Side-chain changes in a nanobody directed at a STAS-like domain

The target is a STAS-like domain-containing protein from Coprobacillaceae.

Target sequence: MEIEIVQYAQGDTAVSYDEGKKCYAEIKKCLNKNERIILNFKDVNYVITAFLNPIIGDLIMENDENIMNRIEIENANNDILNKIKIVKDGALLKRNDLDEE

Starting nanobody, numbered sequentially along the chain: QVQLQESGGGLVQAGGSLRLSCAASGITISTYLAAWYRQTPGKQRERIAIILLNGRTSYVDSVKGRFTISRDDAKNTMYLQMNSLIPEDTAVYYCNLVDGDFDRPIEFWGRGTQVTVSS

Structure prediction before any mutation:
Amino acid sequence: MEIEIVQYAQGDTAVSYDEGKKCYAEIKKCLNKNERIILNFKDVNYVITAFLNPIIGDLIMENDENIMNRIEIENANNDILNKIKIVKDGALLKRNDLDEE
Amino acid sequence: QVQLQESGGGLVQAGGSLRLSCAASGITISTYLAAWYRQTPGKQRERIAIILLNGRTSYVDSVKGRFTISRDDAKNTMYLQMNSLIPEDTAVYYCNLVDGDFDRPIEFWGRGTQVTVSS
């Protein structure tokens, strides 16, 4: 299943938390079908962490930690890739903190 | 207290120009993503222009080449220069500041200014 991130942006920027939540709702439909997911960042040049958080962060928190193995990132520039890593690493740390009790 | 105040709206004939201003107090515009939105009755607000932290600007296709977003850090004010106006540009225009480095954004909004473009 391919998800075009630009559909959740205005112009070439994705800076809406609410659009990030809509994108995650579409991702959840694909997860129920046990399919691999392509997140395609073609024509998206800038995102904010708050846009990515419902897409990556909540995905990690609401599923098992290996969920990212089902996700492929395409056409993301280095800035977007760095922000994805920040959100992913932060969510994984939150999971580990919950397990320490 | 944070306040954003838009000004410069009004009635203009098609083909004309307007310059909107958004003056900020209680907040420093240059440390936020700064944007202009517009809204027609019964529709959702549309972000039409944005200045990123590095100063790069981005526009939606419907205004690209006609509108220019800018800011003056010394006056703590953001602007929207609107040229070649058409009746479809008629809307309430809002300024918006966003800090998106968190799990959820911190946003501030102005009260809006009406722009009416007559044919």
């Amino acid at each position: 299943m391919e998800i075009e991130i630009v559909q959740y942006a205005q112009g070439d920027t994705a800076v809406s938390y609410d659009e990030g939540k809509k994108c995650y709702a579409e991702i959840k439909k694909c997860l129920n079908k046990n399919e691999r997911i392509i997140l395609n960042f073609k024509d998206v040049n800038y995102v904010i962490t708050a846009f990515l958080n419902p897409i990556i962060g909540d995905l990690i928190m609401e599923n098992d930690e290996n969920i990212m193995n089902r996700i492929e990132i395409e056409n993301a520039n280095n800035d977007i890739l760095n922000k994805i890593k920040i959100v992913k690493d932060g969510a994984l740390l939150k999971r580990n903190d919950l397990d320490e009790e | 207290q944070v306040q954003l105040q838009e000004s410069g709206g009004g009635l203009v004939q098609a083909g004309g120009s307007l310059r909107l201003s958004c003056a900020a107090s209680g907040i420093t515009i240059s440390t936020y993503l700064a944007a202009w939105y517009r809204q027609t009755p019964g529709k959702q607000r549309e972000r039409i222009a944005i200045i990123l932290l590095n100063g790069r600007t981005s526009y939606v296709d419907s205004v690209k080449g006609r509108f220019t977003i800018s800011r003056d850090d010394a006056k703590n004010t953001m602007y929207l220069q609107m040229n070649s106006l058409i009746p479809e540009d008629t809307a309430v225009y809002y300024c918006n500041l966003v800090d998106g480095d968190f799990d959820r954004p911190i946003e501030f909004w102005g009260r809006g200014t009406q722009v009416t473009v007559s044919s």

All structures and shifts in binding are computed predictions, unconfirmed by measurement.

The first mutant changes L to W at position 33 in CDR1, which packs against target Y46, and R to K at position 56 in CDR2, which forms a salt bridge with target D12. Once these changes are adopted, the binder is predicted to bind more loosely, and the starting design remains the incumbent. No reliable pose emerges, so crowding by tryptophan and the shorter reach of lysine are both only possibilities.

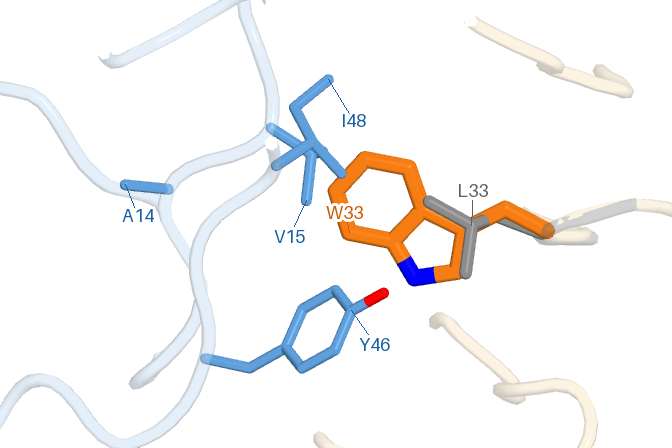
L to W at position 33, overlaid on the earlier pose near target V15, Y46 and I48, with the old side chain gray, the new one orange and target residues blue. Each close-up shows one of several predicted models, with close polar atoms joined by dashes; the text goes by what most predictions agree on, which may be fewer bonds.

The next mutant changes S to F at position 58 in CDR2, where serine hydrogen-bonds to target D12. The modelled complex is likely looser than the incumbent's. Its pose is uncertain, but phenylalanine has no donor with which to replace that bond.

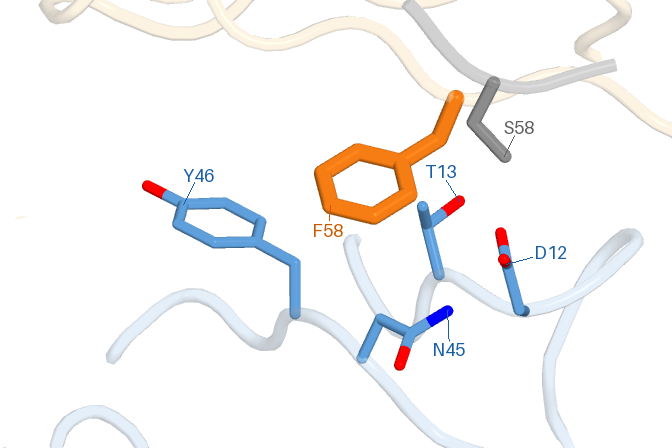
S to F at position 58, with target D12, T13, N45 and Y46.

The same serine, with its bond to target D12, is next changed from S to R. The predicted effect is to boost binding, and this mutant becomes the incumbent. R58 packs against target D12 and forms a salt bridge with it, so complementary charge probably explains the gain. Binder L33 also reaches target V15 and I48, while framework R47 loses some contacts.

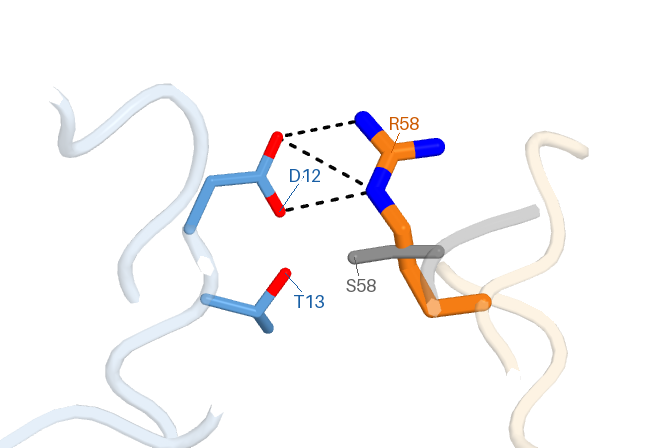
S to R at position 58, with target D12 and T13.

In CDR3, P to V at position 105 replaces a proline resting on target Y17 and A50. All told, this mutant is expected to bind more weakly. It cannot be placed with confidence; valine may fit this surface less well than the compact ring.

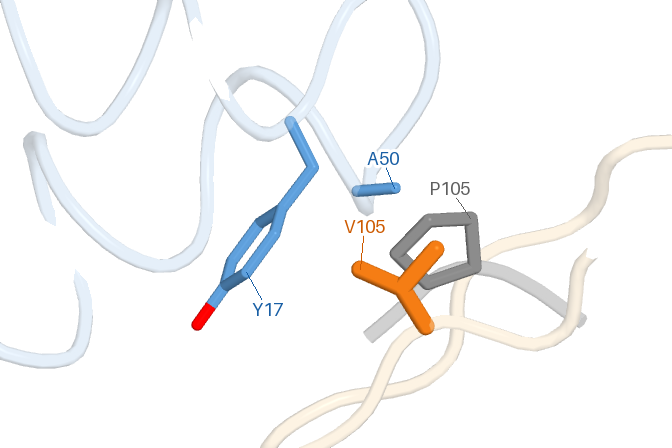
P to V at position 105, with target Y17 and A50.

Another mutant combines T to S at position 31, F to D at position 102 and R to Y at position 104. T31 has no stable contact, F102 grazes target T49 and A50, and R104 packs against and hydrogen-bonds to target Y17. With these changes, the target is predicted to find the binder a looser partner. Y104 keeps the packing without the bond, S31 and D102 make no lasting contact, and binder D101 gains a backbone bond to target T49. No single cause can be assigned.

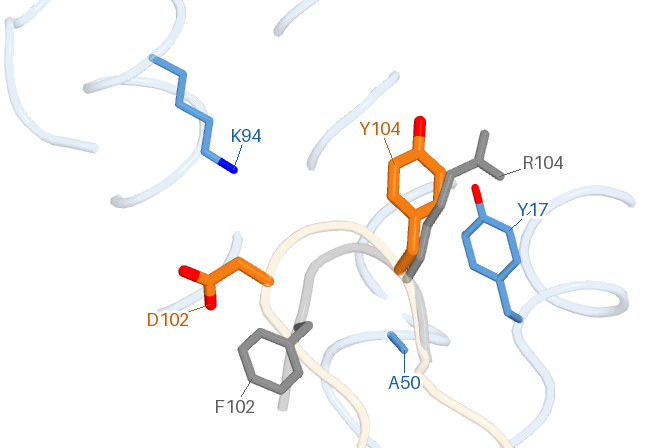
R to Y at position 104 and F to D at position 102, with target Y17, A50 and K94.

F to D at position 102 is then combined with N to D at position 54 and V to L at position 98. F102 only brushes the target, N54 packs against target Y46, and V98 has no consistent partner. Once these are adopted, the binder is predicted to bind more tightly, and all three pass into the incumbent. L98 reaches target V15 and the D102 backbone hydrogen-bonds to target T49 and A50, although binder positions 33 and 54 lose touch with target Y46. Added nonpolar packing and a better-seated CDR3 may share the credit.

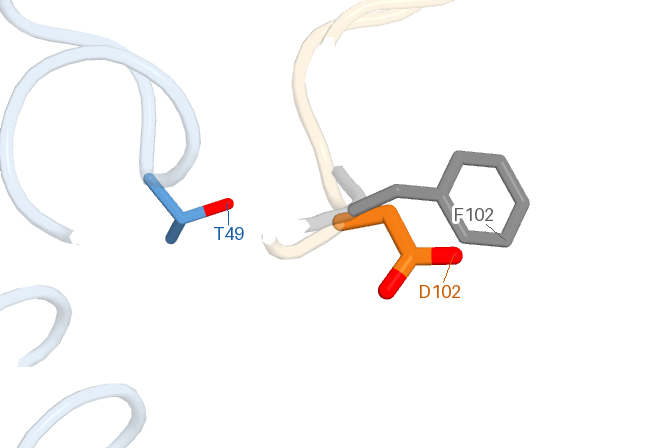
F to D at position 102, with target T49.

The following mutant carries L to R at position 33, G to S at position 100 and R to A at position 104. L33 lies on target V15 and I48, the G100 backbone bonds to target T49 and A50, and R104 lies on target Y17. The predicted complex is much looser than the incumbent's. No dependable pose is found, but charge on a nonpolar patch, a crowded backbone and lost packing could each contribute.

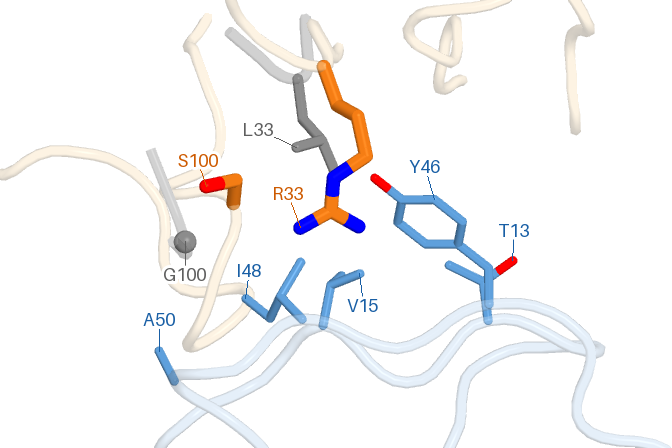
G to S at position 100 and L to R at position 33, with target V15, I48 and A50.

Next come R to S at position 58, L to V at position 98 and D to F at position 102, whose present residues engage, respectively, target D12, V15, and T49 with A50. The computed effect is to reduce binding sharply. S58 offers target D12 only a hydrogen bond, V98 just grazes target I48, and F102 lacks the backbone bonds. These reversions suggest that the retained change at position 54 does not itself account for the gains.

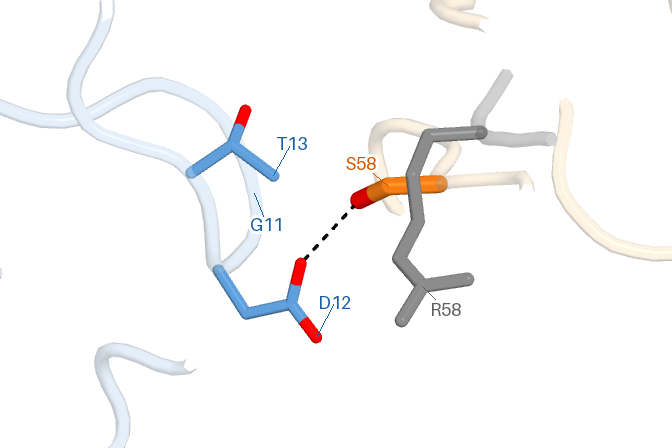
R to S at position 58, with target G11, D12 and T13.

A further mutant pairs L to D at position 33, which covers target V15 and I48, with R to N at position 58, the partner of target D12. All told, it is predicted to bind far more weakly. No credible pose results; plausibly a carboxylate suits the nonpolar patch poorly, while asparagine cannot sustain the salt bridge.

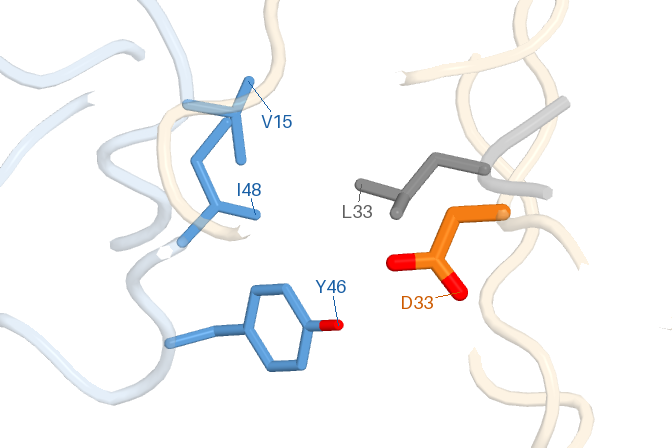
L to D at position 33, overlaid on the earlier pose near target V15, Y46 and I48.

R to Y at position 104 is now made alone, at a residue that packs against target Y17. The target is expected to find this an essentially unchanged partner, and the incumbent stays. Tyrosine makes the same contact, suggesting that packing matters more here than charge.

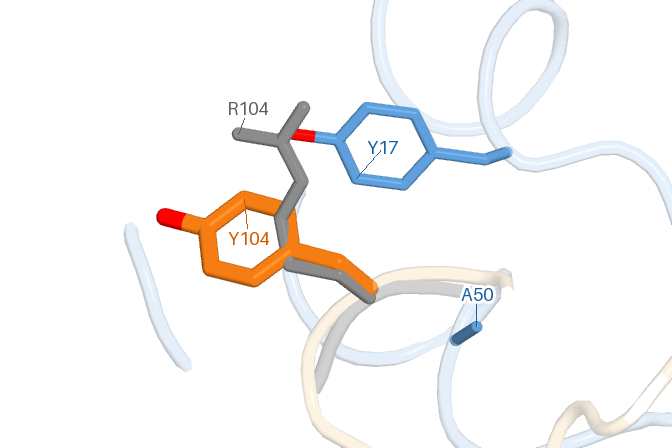
R to Y at position 104, with target Y17 and A50.

R to Y at position 104, over target Y17, is then joined by D to K at position 99, which has no stable target contact. Once both are adopted, the binder is predicted to bind more tightly, and the pair enters the incumbent. Y104 still packs against target Y17 and K99 finds no partner. Since tyrosine alone is neutral, the gain points to lysine, alone or in combination. Contacts do not explain it, though attraction to the acidic target might.

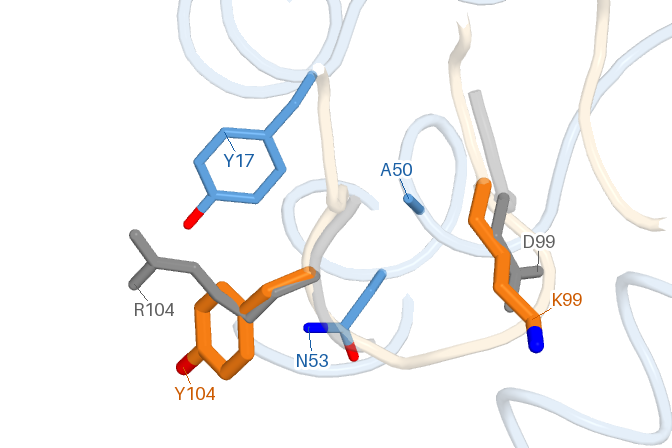
R to Y at position 104 and D to K at position 99, with target Y17, A50 and N53.

The next changes are K to D at position 99, which lacks a direct partner, and Y to N at position 104, which rests on target Y17. The modelled complex is likely far looser than the incumbent's. D99 makes no steady contact, N104 loses target Y17, and the backbone bonds of binder D101 and D102 disappear. Asparagine may be too short to support the loop, compounding the loss of lysine.

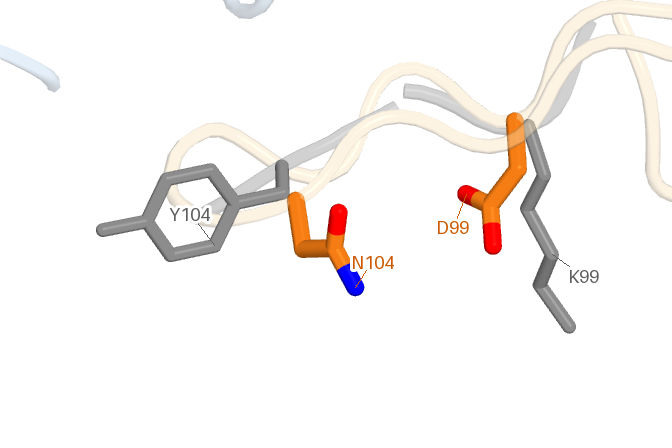
Y to N at position 104 and K to D at position 99, with the old binder overlaid on the new pose and no target residue near enough to draw.

R to N at position 58 is then made alone, replacing the salt-bridge partner of target D12. The predicted effect is to reduce binding. N58 hydrogen-bonds to target D12 and T13, but neutral bonds apparently cannot substitute for the charge pair.

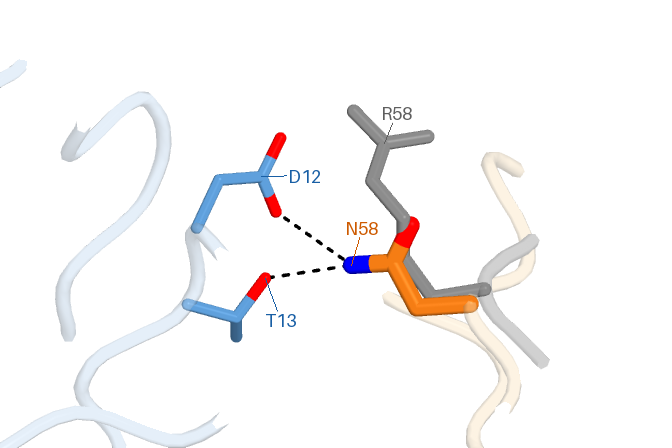
R to N at position 58, with target D12 and T13.

Another mutant combines Y to W at position 104 with P to G at position 105; both old residues touch target Y17, and the proline also touches target A50. All told, it is expected to bind about as strongly, so the incumbent stays. W104 keeps the packing, whereas G105 only skims target A50. The larger ring, or new contacts from binder L53 to target Y46 and binder L98 to target I48, may offset the missing proline.

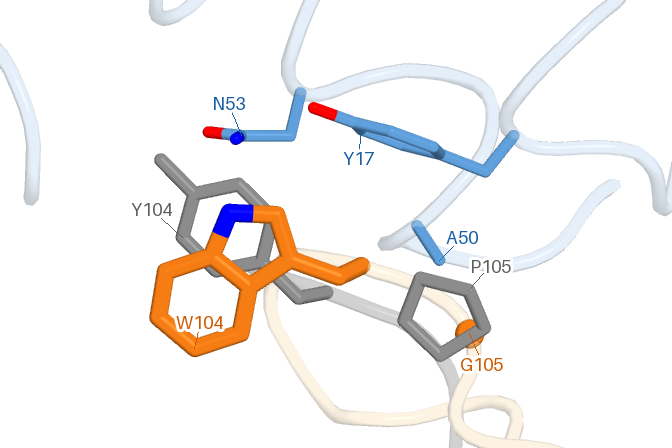
Y to W at position 104 and P to G at position 105, with target Y17, A50 and N53.

L to G at position 33 and L to Q at position 98 replace leucines that both touch target V15, with L33 also on target I48. The target is predicted to find this a much looser partner. The pose is unresolved, but deleting one side chain and making the other polar probably leaves the hydrophobic patch poorly covered.

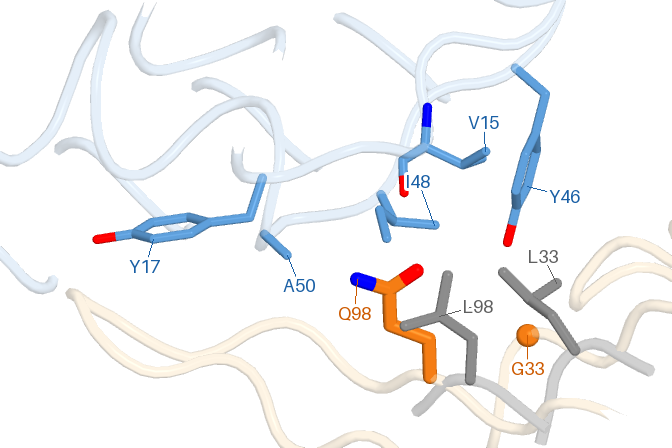
L to Q at position 98 and L to G at position 33, with target V15, Y46 and I48.

R to Y at position 58 again replaces the arginine paired with target D12. Once it is adopted, the binder is predicted to bind far more loosely. Y58 packs against target D12, T13 and N45, and binder L33 leaves target V15. Broader packing seems a poor exchange for the charge.

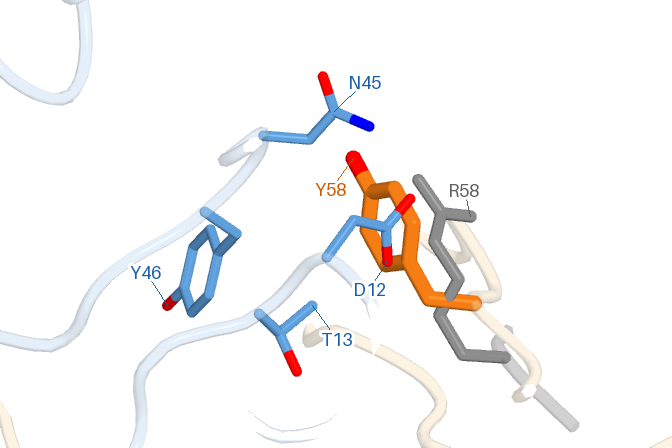
R to Y at position 58, with target D12, T13, N45 and Y46.

G to H at position 100 is combined with D to Y at position 103. The G100 backbone bonds to target T49 and A50, while D103 contacts target N53 and forms a salt bridge with target K94. The computed complex is likely looser than the incumbent's. H100 packs against target I48, and Y103 packs and hydrogen-bonds with target N53 and D58. Losing the salt bridge, some CDR3 backbone bonds and the contact of binder L98 with target V15 probably outweighs these additions.

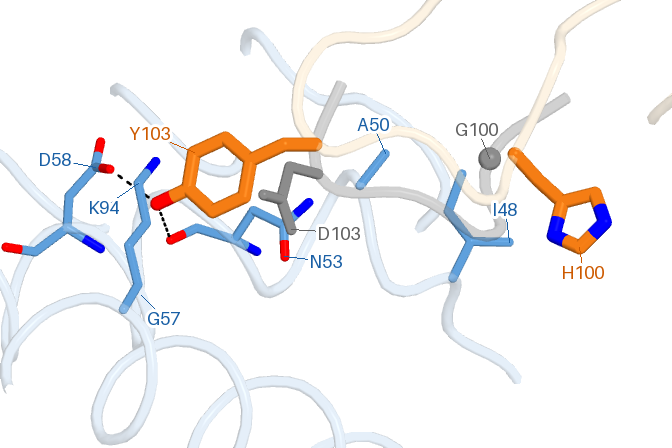
D to Y at position 103 and G to H at position 100, with target I48, A50, N53, D58 and K94.

The best design therefore carries D54, R58, L98, K99, D102 and Y104. It is predicted to bind far more tightly than the starting nanobody, with moderate confidence in the modelled interface.

Final sequence: QVQLQESGGGLVQAGGSLRLSCAASGITISTYLAAWYRQTPGKQRERIAIILLDGRTRYVDSVKGRFTISRDDAKNTMYLQMNSLIPEDTAVYYCNLLKGDDDYPIEFWGRGTQVTVSS

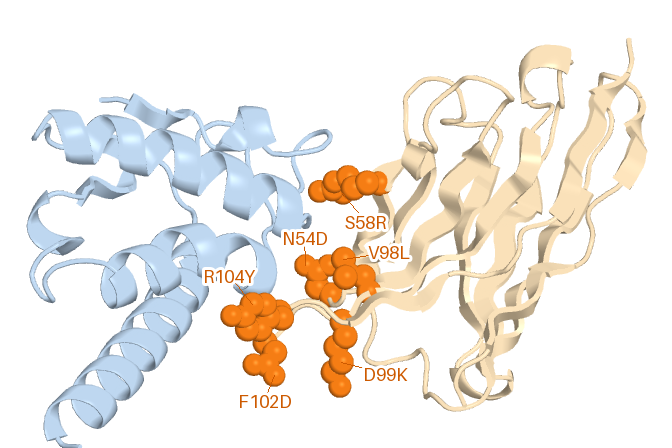
The final complex, with the target pale blue, the binder pale orange and side chains differing from the start as orange spheres.

For this target, the predictions most clearly favor arginine at binder position 58, opposite target D12, over neutral polar or aromatic residues. They also favor leucines at positions 33 and 98 over the patch formed by target V15 and I48, and a CDR3 backbone at positions 100 to 102 that bonds to target T49 and A50. Glycine at position 100 and aspartates at 102 and 103, the latter facing target K94, suit this arrangement, though their individual roles are not isolated. Target Y17 appears to want a large side chain at position 104, supported by P105, and lysine is preferred to aspartate at position 99 alongside Y104. The models argue against polar or charged replacements for the leucines, short side chains at position 104, valine at position 105, and trading either salt bridge for aromatic bulk.